# Antibody Fv designs against a Cellvibrionales thiamine-binding protein domain-containing protein

Target sequence: MQVTIDVSMYPFDKEFKAPIKKFISKINLHKDLEIETFPTSTVVQGDYWEAMEAIKDTISLCNDPPEKAVYVLKVIPDYEAM

Starting Fv, numbered sequentially along each chain: VH: QVQLVQSGAEVKKPGSSVKVSCKASGGIFSNYKYSWVRQAPGQGLEWMGWILPYLDLTNYAQKFQGRVIITADESSNTAYMELNSLKSEDTAVYYCAKIFNSRDEITPFVSGNYFDIWGQGTMVTVSS VL: DIVLTQTPLSLPVSLGDQASISCRSSQSLLRSNGDERLHWYLQKPGQSPKLLIYKASDRASGVPDRFSGSGSGTDFTLKISRVEAEDLGVYFCSQGYNPNSYTFGAGTKLELK

Predicted structure:
Amino acid sequence: MQVTIDVSMYPFDKEFKAPIKKFISKINLHKDLEIETFPTSTVVQGDYWEAMEAIKDTISLCNDPPEKAVYVLKVIPDYEAM
Amino acid sequence: QVQLVQSGAEVKKPGSSVKVSCKASGGIFSNYKYSWVRQAPGQGLEWMGWILPYLDLTNYAQKFQGRVIITADESSNTAYMELNSLKSEDTAVYYCAKIFNSRDEITPFVSGNYFDIWGQGTMVTVSS
Amino acid sequence: DIVLTQTPLSLPVSLGDQASISCRSSQSLLRSNGDERLHWYLQKPGQSPKLLIYKASDRASGVPDRFSGSGSGTDFTLKISRVEAEDLGVYFCSQGYNPNSYTFGAGTKLELK
């Protein structure tokens, strides 16, 4: 199943740019997905399991060391934004 | 209506650096990626890179990696392009351009990856 | 890099003529969402480029309907049904298939005979 996932990251830290750039850097290591970053979200498109696995793993990597943040995911099954 | 106004023409010697500014007005500066594109005299167009000011996130064309630095100042709504170690072949008009994007409340951002607004251009001449 | 080949490089015309410009891509510019990531710009003498057609066939705001874009995959065409004096200049195709890499055709100069 193809999926598009819009990921918005909201770090609790006022210095929010570095944590978000870390997420962007790490999610982009997943070359089997189509990924584009916009002002307030990163759009991830590809196979459902691969996309969800990539987001899960990237969130885990970004929380080491711990970084308090809210992640908001809009999941659109059978949709290709790109 | 977004407008992009660039700094004036510059004459530089080989080995020096140039920094061109691009001031945006008529929109929200941080909502867009801004690209730099150059055109040597009588030549075509060459993309150099872009910046997303909201995140201070940059991407550079491979040809210019290591020589170009693109920055932005959100307080003045201005993007900058600095090109180092200038050579005579860097003589060109340098344009800034805005990459289109749009978004509904529900659907993801969309972009066709095209430049919908261009600055007037800045001539940079590199000569001995 | 995606190479765009424009033909012809120079297109002499008389006012009122139909004009046709070709852009050929080294790979398909069709995205999975159906977008053709091929765009056209017009650079009039002494001016910056301006967006004319985006996504192969969509006219930018204020562009007259005598301009039409067509094509798919690797082969794209820009047509002007009746050339007017303000249409003279250099036409560039551009691709934005990947958000981190942009290339342009060499340009086609539309000029009076």
């Amino acid at each position: 199943m193809q999926v598009t996932i819009d990921v918005s990251m909201y770090p609790f830290d006022k210095e929010f740019k570095a944590p978000i750039k870390k997420f962007i850097s790490k999610i982009n290591l997943h070359k089997d997905l189509e990924i584009e970053t916009f002002p307030t979200s990163t759009v991830v498109q590809g196979d459902y399991w691969e996309a969800m696995e990539a987001i899960k793993d990237t969130i885990s990597l970004c929380n080491d060391p711990p970084e308090k943040a809210v992640y908001v995911l809009k999941v659109i099954p059978d949709y290709e934004a790109m | 209506q977004v407008q992009l106004v660039q700094s004036g023409a510059e004459v530089k010697k080989p080995g020096s650096s140039v920094k061109v500014s691009c001031k945006a007005s008529g929109g929200i500066f941080s909502n867009y990626k801004y690209s730099w594109v150059r055109q040597a005299p009588g030549q075509g167009l060459e993309w150099m890179g872009w910046i997303l000011p909201y995140l201070d996130l940059t991407n550079y064309a491979q040809k210019f990696q290591g020589r170009v630095i693109i920055t932005a100042d959100e307080s003045s709504n201005t993007a900058y392009m600095e090109l180092n170690s200038l050579k005579s072949e860097d003589t060109a008009v340098y344009y800034c351009a805005k990459i289109f994007n749009s978004r509904d409340e529900i659907t993801p951002f969309v972009s066709g990856n095209y430049f919908d607004i261009w600055g007037q251009g800045t001539m940079v001449t590199v000569s001995s | 890099d995606i190479v765009l080949t424009q033909t012809p490089l120079s297109l002499p015309v008389s006012l009122g003529d139909q004009a046709s410009i070709s852009c050929r891509s080294s790979q398909s510019l069709l995205r999975s969402n159906g977008d053709e990531r091929l765009h056209w710009y017009l650079q009039k003498p002494g001016q910056s480029p301006k967006l004319l057609i985006y996504k192969a066939s969509d006219r930018a705001s204020g562009v007259p309907d005598r301009f039409s874009g067509s094509g798919s995959g690797t082969d794209f065409t820009l047509k002007i049904s009746r050339v007017e004096a303000e249409d003279l200049g250099v036409y560039f195709c551009s691709q934005g298939y990947n958000p981190n890499s942009y290339t342009f055709g060499a340009g086609t100069k539309l000029e009076l005979k």

All structures and effects on binding described here came from computation, not experiment.

Design 1. Heavy p.Asp56Leu + heavy p.Phe109Trp was applied to the starting Fv, the first template. Heavy Asp56 had a backbone hydrogen bond to target Lys21, and heavy Phe109 lay against target Phe38 and Pro39. The pair was predicted to be neutral and was not kept. Both new residues preserved those contacts, and the tryptophan added a hydrogen bond to target Thr40, apparently without net benefit.

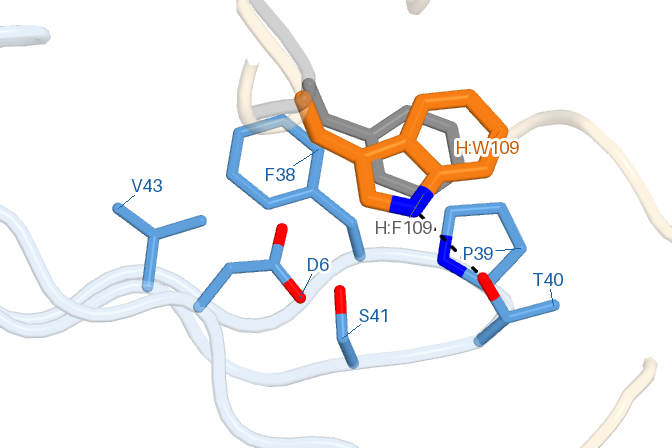
Heavy p.Phe109Trp near target Phe38, Pro39 and Thr40, with the old side chain gray, the new one orange and target residues blue. Throughout, dashed lines are the polar contacts of just the one model drawn; the text counts only contacts that most of the models share.

Design 2. Before heavy p.Glu105Ile + light p.Ser32Gly, the glutamate had a backbone hydrogen bond to target Lys74, and the serine touched target Gln45, Glu80 and Met82. This design ranked higher and became the template. The isoleucine kept the Lys74 bond, the glycine held only a main-chain bond with Met82, and heavy Asn101 gained a hydrogen bond to target Glu36. Glycine's flexibility may have eased the fit, but neither change was tested alone.

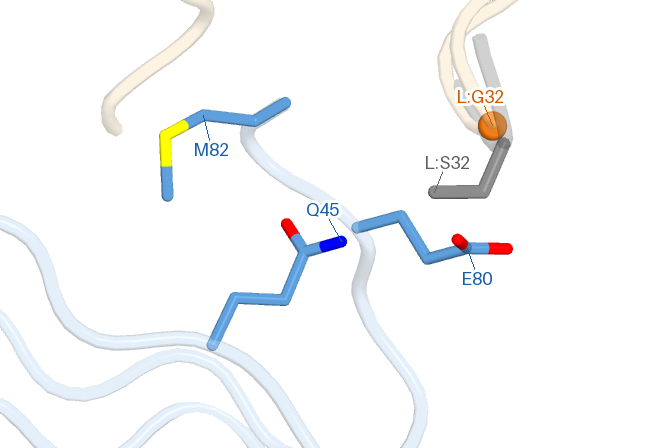
Light p.Ser32Gly beside target Gln45, Glu80 and Met82.

Design 3. Heavy p.Arg103Ser + light p.Gly32Asn replaced an arginine that formed a salt bridge with target Asp6, rested on Phe38 and hydrogen-bonded to Ser41, along with the glycine bonded to target Met82. The result ranked far lower. The serine made no stable contact, while the asparagine kept the main-chain bond and reached target Glu80. Losing the arginine's interactions probably outweighed anything gained.

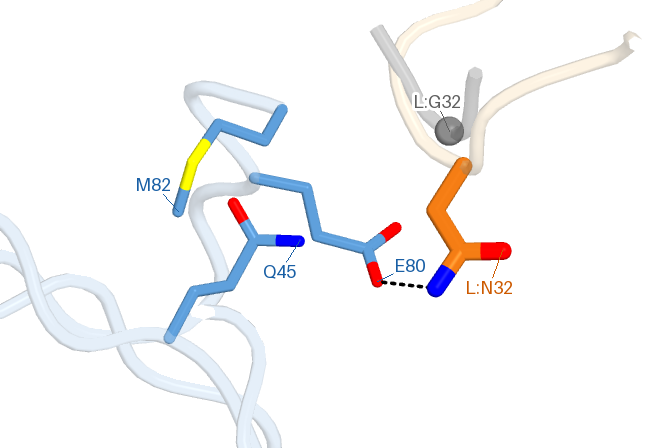
Light p.Gly32Asn with target Gln45, Glu80 and Met82.

Design 4. Heavy p.Asn101Tyr + heavy p.Arg103Ser removed the same arginine, together with an asparagine that hydrogen-bonded to target Glu36 and touched Phe38. The combination was predicted to be harmful. The tyrosine lay against target Phe38 and Pro39 without bonding to Glu36, and the serine again found no partner. Added aromatic packing seemed unable to replace the lost polar contacts.

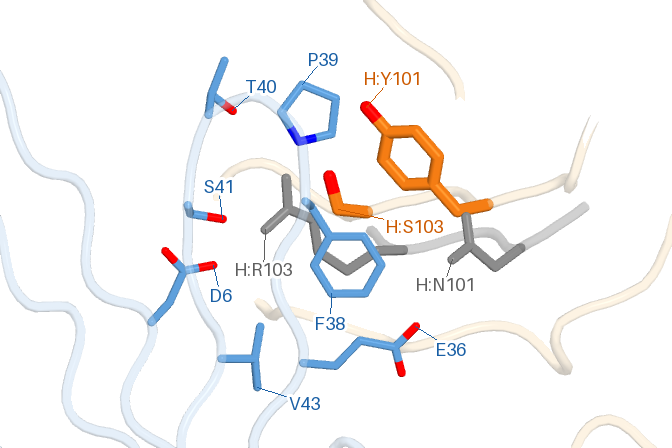
Heavy p.Asn101Tyr + heavy p.Arg103Ser near target Asp6, Glu36, Phe38, Pro39 and Ser41.

Design 5. Heavy p.Asn101Glu changed only the asparagine that contacted target Glu36 and Phe38. It was predicted to be deleterious. The glutamate still touched Phe38 but placed a negative charge near Glu36, so the likely cost was exchanging a hydrogen bond for repulsion between two carboxylates.

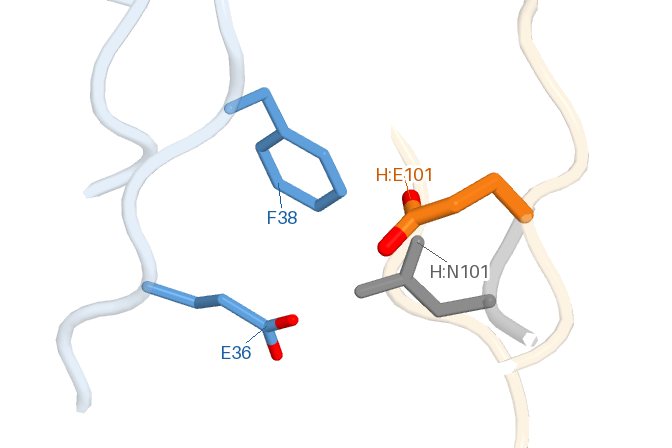
Heavy p.Asn101Glu next to target Glu36 and Phe38.

Design 6. Heavy p.Arg103Lys + light p.Gly32Arg altered the arginine on target Asp6, Phe38 and Ser41 and the glycine on target Met82. The design ranked lower than the template. The lysine retained all three partners and light Arg32 added a salt bridge with target Glu80, but hydrogen bonds from heavy Pro53, Asn101 and Ile106 disappeared. Lysine may have imitated arginine's flat guanidinium group imperfectly, or bulk at light 32 may have shifted the fit.

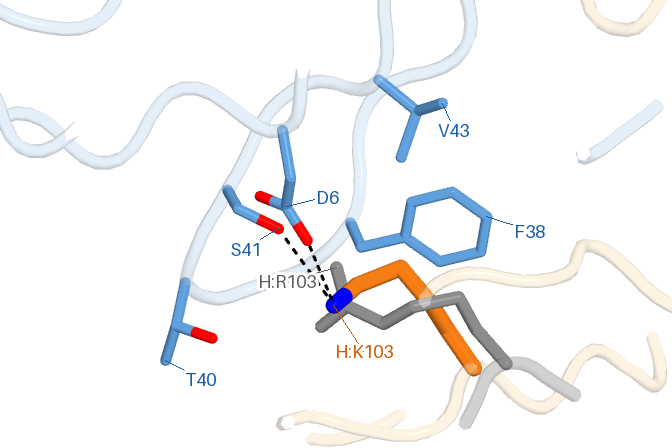
Heavy p.Arg103Lys among target Asp6, Phe38, Thr40, Ser41 and Val43.

Design 7. Heavy p.Arg103Asn was a single change at the residue contacting target Asp6, Phe38 and Ser41. It was predicted to be severely deleterious. The asparagine had no lasting contact with the target, and the same outlying hydrogen bonds were lost as in design 6. This isolated the importance of the arginine, whose length and charge were probably needed to reach and pair with Asp6.

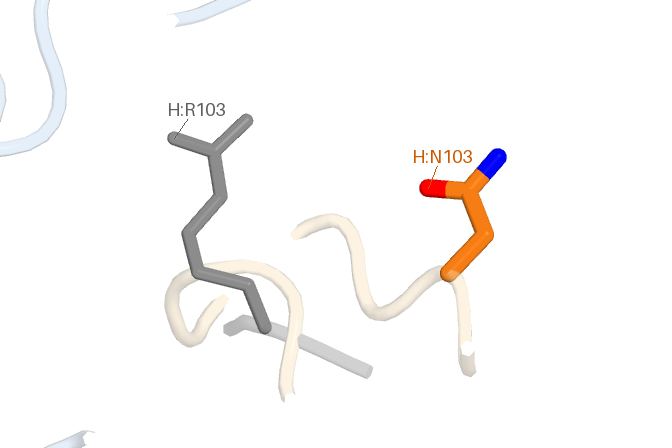
Heavy p.Arg103Asn, with the old binder superposed on the new pose.

Design 8. In heavy p.Pro108Ala + light p.Asn100Gln, the outgoing proline touched target Ile76 and Ala81 and had a backbone hydrogen bond to Tyr79; the asparagine had no consistent partner. Predicted to be beneficial, both changes entered the template. The alanine settled against target Asp6 and Val43, heavy Thr107 took over the Tyr79 bond, and the glutamine only grazed target Ile35. Removing the rigid proline may have let the heavy CDR3 loop reseat, although the glutamine could also have contributed.

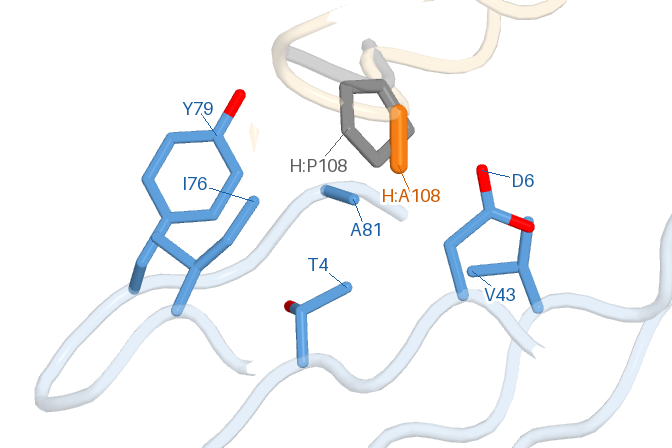
Heavy p.Pro108Ala with target Asp6, Val43, Ile76, Tyr79 and Ala81.

Design 9. Heavy p.Ser102Arg + heavy p.Asn113Leu replaced a serine at the fringe of target Phe38 and an asparagine hydrogen-bonded to target Glu36. This pair ranked lower. The arginine remained peripheral, the leucine hardly reached Glu36, and light Gly32 lost its bond with target Met82. A nonpolar side chain cannot hydrogen-bond to a carboxylate, which plausibly explained part of the drop.

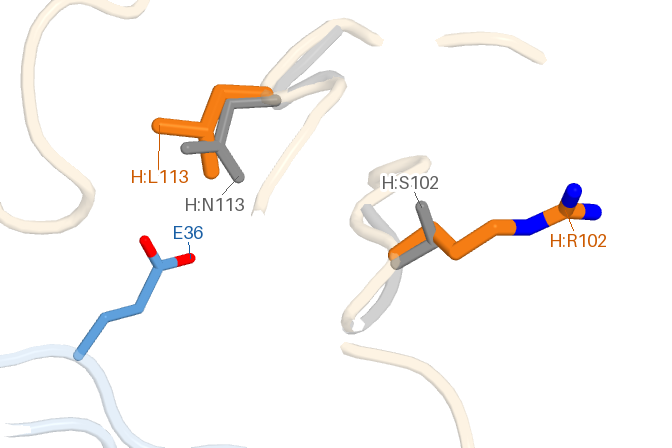
Heavy p.Ser102Arg + heavy p.Asn113Leu, shown with target Glu36.

Design 10. Heavy p.Leu55Phe enlarged a residue that rested on target Ile20. The change was predicted to be harmless but no improvement, so the template kept leucine. The ring spread across target Ile20, Lys21, Ile24, Thr37 and Pro39, while heavy Lys33, Leu52 and Pro53 gave up contacts. Those losses may have cancelled the wider packing.

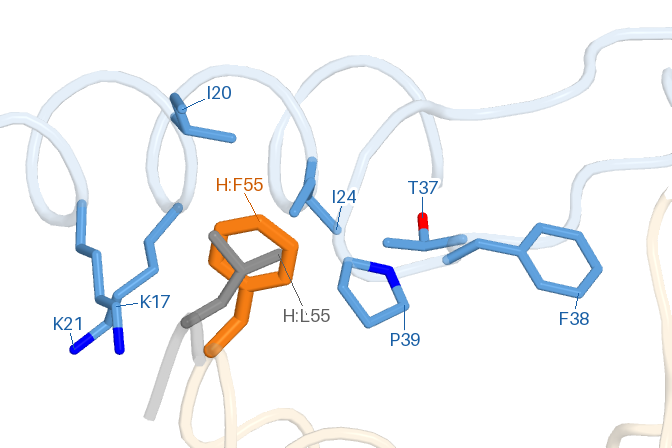
Heavy p.Leu55Phe among target Ile20, Lys21, Ile24, Thr37 and Pro39.

Design 11. Light p.Asn33Phe replaced an asparagine that hydrogen-bonded to the backbone of target Ala81 and sat against Ala81 and Met82. The design ranked far below the template. The phenylalanine contacted target Tyr79 and Glu80 instead, and neighboring light Gly32 lost its Met82 bond. A large ring with no polar group probably disrupted the close backbone pairing at this end of the target.

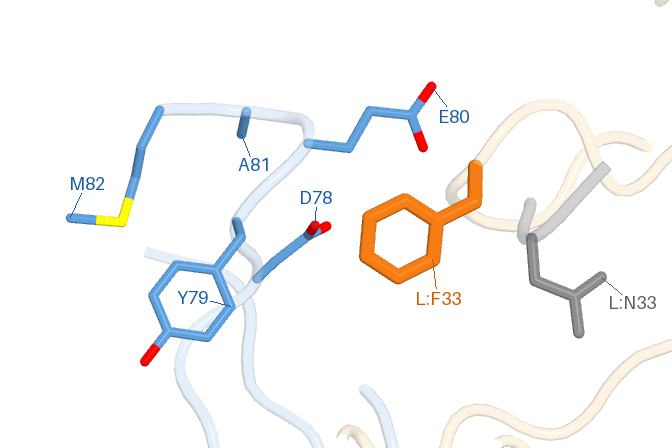
Light p.Asn33Phe alongside target residues Asp78 through Met82.

Design 12. Heavy p.Phe109Arg changed a residue that by now only brushed target Tyr79 and Ala81. It was predicted to be helpful and was carried forward in the template. The arginine touched the same residues just as lightly, so the contacts did not explain the gain. Longer-range attraction to acidic target residues such as Glu80 was one possibility.

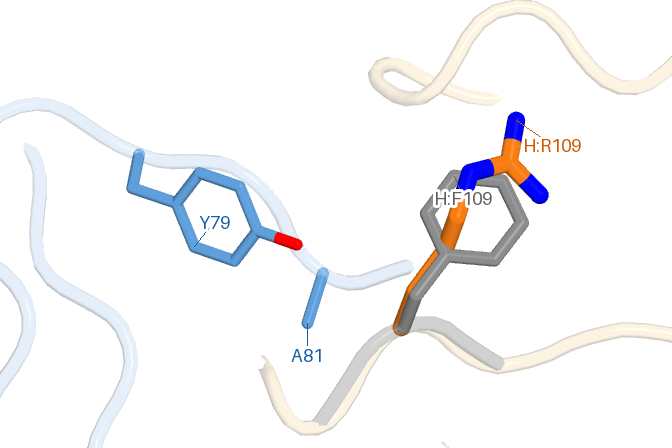
Heavy p.Phe109Arg near target Tyr79 and Ala81.

Design 13. Heavy p.Asp56Tyr + light p.Gly32Ser replaced an aspartate that now had both a salt bridge and a backbone hydrogen bond with target Lys21, and the glycine bonded to target Met82. Together they were predicted to be harmful. The tyrosine kept only the backbone bond, while the serine regained contacts with target Gln45 and Glu80. Either the missing salt bridge or the loss of glycine's flexibility could have been responsible.

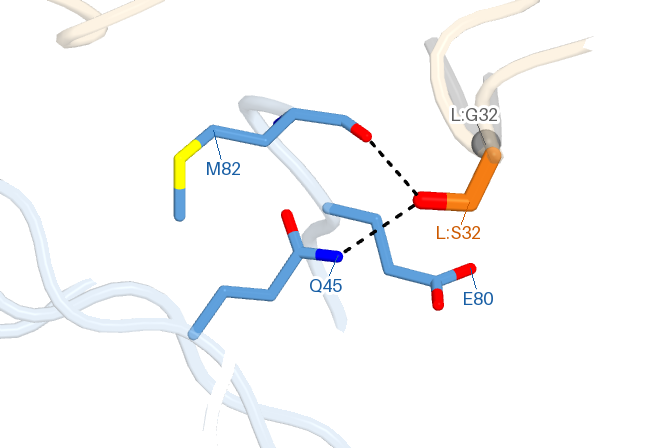
Light p.Gly32Ser beside target Gln45, Glu80 and Met82.

Design 14. Heavy p.Ile106Asp + heavy p.Arg109Ser involved two marginal contacts, the isoleucine's with target Lys74 and Ile76 and the arginine's with target Tyr79 and Ala81. The design ranked lower. The aspartate made a backbone hydrogen bond to Lys74 but no salt bridge, and the serine stayed marginal. Giving up the arginine favored in design 12 may have mattered, as may making the loop more negative near the target's acidic residues.

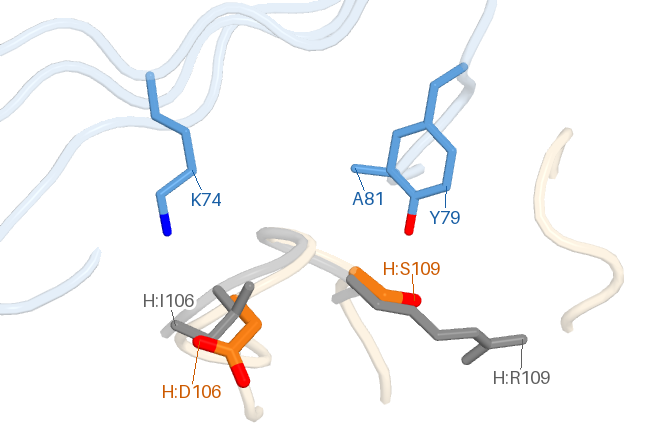
Heavy p.Ile106Asp + heavy p.Arg109Ser with target Lys74, Tyr79 and Ala81.

Design 15. Heavy p.Leu52Thr shortened a side chain that lay against target Pro39. This was predicted to be deleterious. The threonine made no persistent contact, and heavy Lys33 lost both its salt bridge with target Glu36 and its bond to the target Thr37 backbone. The leucine's hydrophobic packing probably helped hold these polar contacts in place.

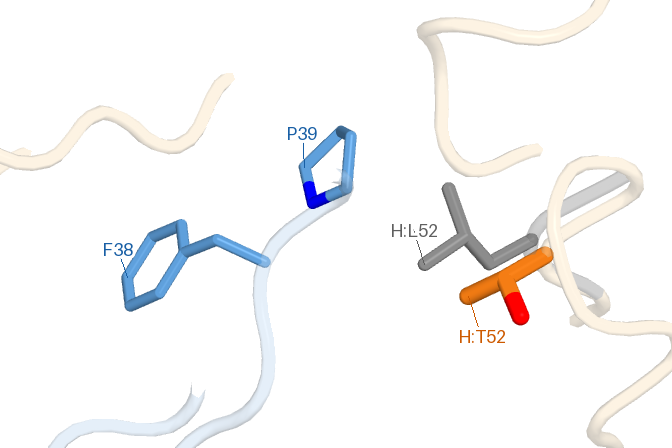
Heavy p.Leu52Thr near target Phe38 and Pro39.

The best overall was design 12, which ranked far higher than the starting Fv and had a confidently predicted interface. It carried heavy p.Glu105Ile + p.Pro108Ala + p.Phe109Arg and light p.Ser32Gly + p.Asn100Gln.

Final sequence: VH: QVQLVQSGAEVKKPGSSVKVSCKASGGIFSNYKYSWVRQAPGQGLEWMGWILPYLDLTNYAQKFQGRVIITADESSNTAYMELNSLKSEDTAVYYCAKIFNSRDIITARVSGNYFDIWGQGTMVTVSS VL: DIVLTQTPLSLPVSLGDQASISCRSSQSLLRGNGDERLHWYLQKPGQSPKLLIYKASDRASGVPDRFSGSGSGTDFTLKISRVEAEDLGVYFCSQGYNPQSYTFGAGTKLELK

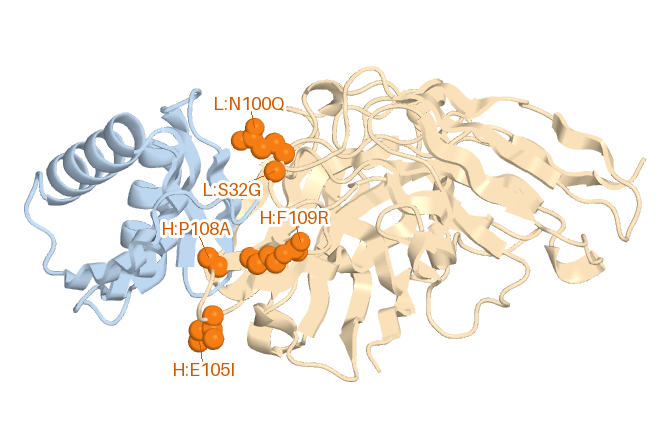
The whole final complex, with the target pale blue, the binder pale orange and side chains that differ from the start as orange spheres.

The predictions favored a binder anchored by arginine at heavy 103, reaching target Asp6, Phe38 and Ser41. Target Glu36 was best met by hydrogen-bond donors and positive charge, supplied by heavy Asn101, Asn113 and Lys33. Hydrophobic heavy Leu52, Tyr54, Leu55 and Leu57 covered target Pro39 and the helix face of Phe16, Ile20 and Ile24, with phenylalanine tolerated at heavy 55. At target Ala81 and Met82, the models preferred light Asn33 and, judging only from paired changes, light Gly32. Arginine at heavy 109 was favored on its own, whereas heavy Ile105, heavy Ala108 and light Gln100 were supported only in pairs.

The predictions argued against short side chains at heavy 103, an acid at heavy 101, a small polar residue at heavy 52 and a bulky aromatic at light 33. New contacts often brought no predicted benefit when existing hydrogen bonds or salt bridges were lost alongside them.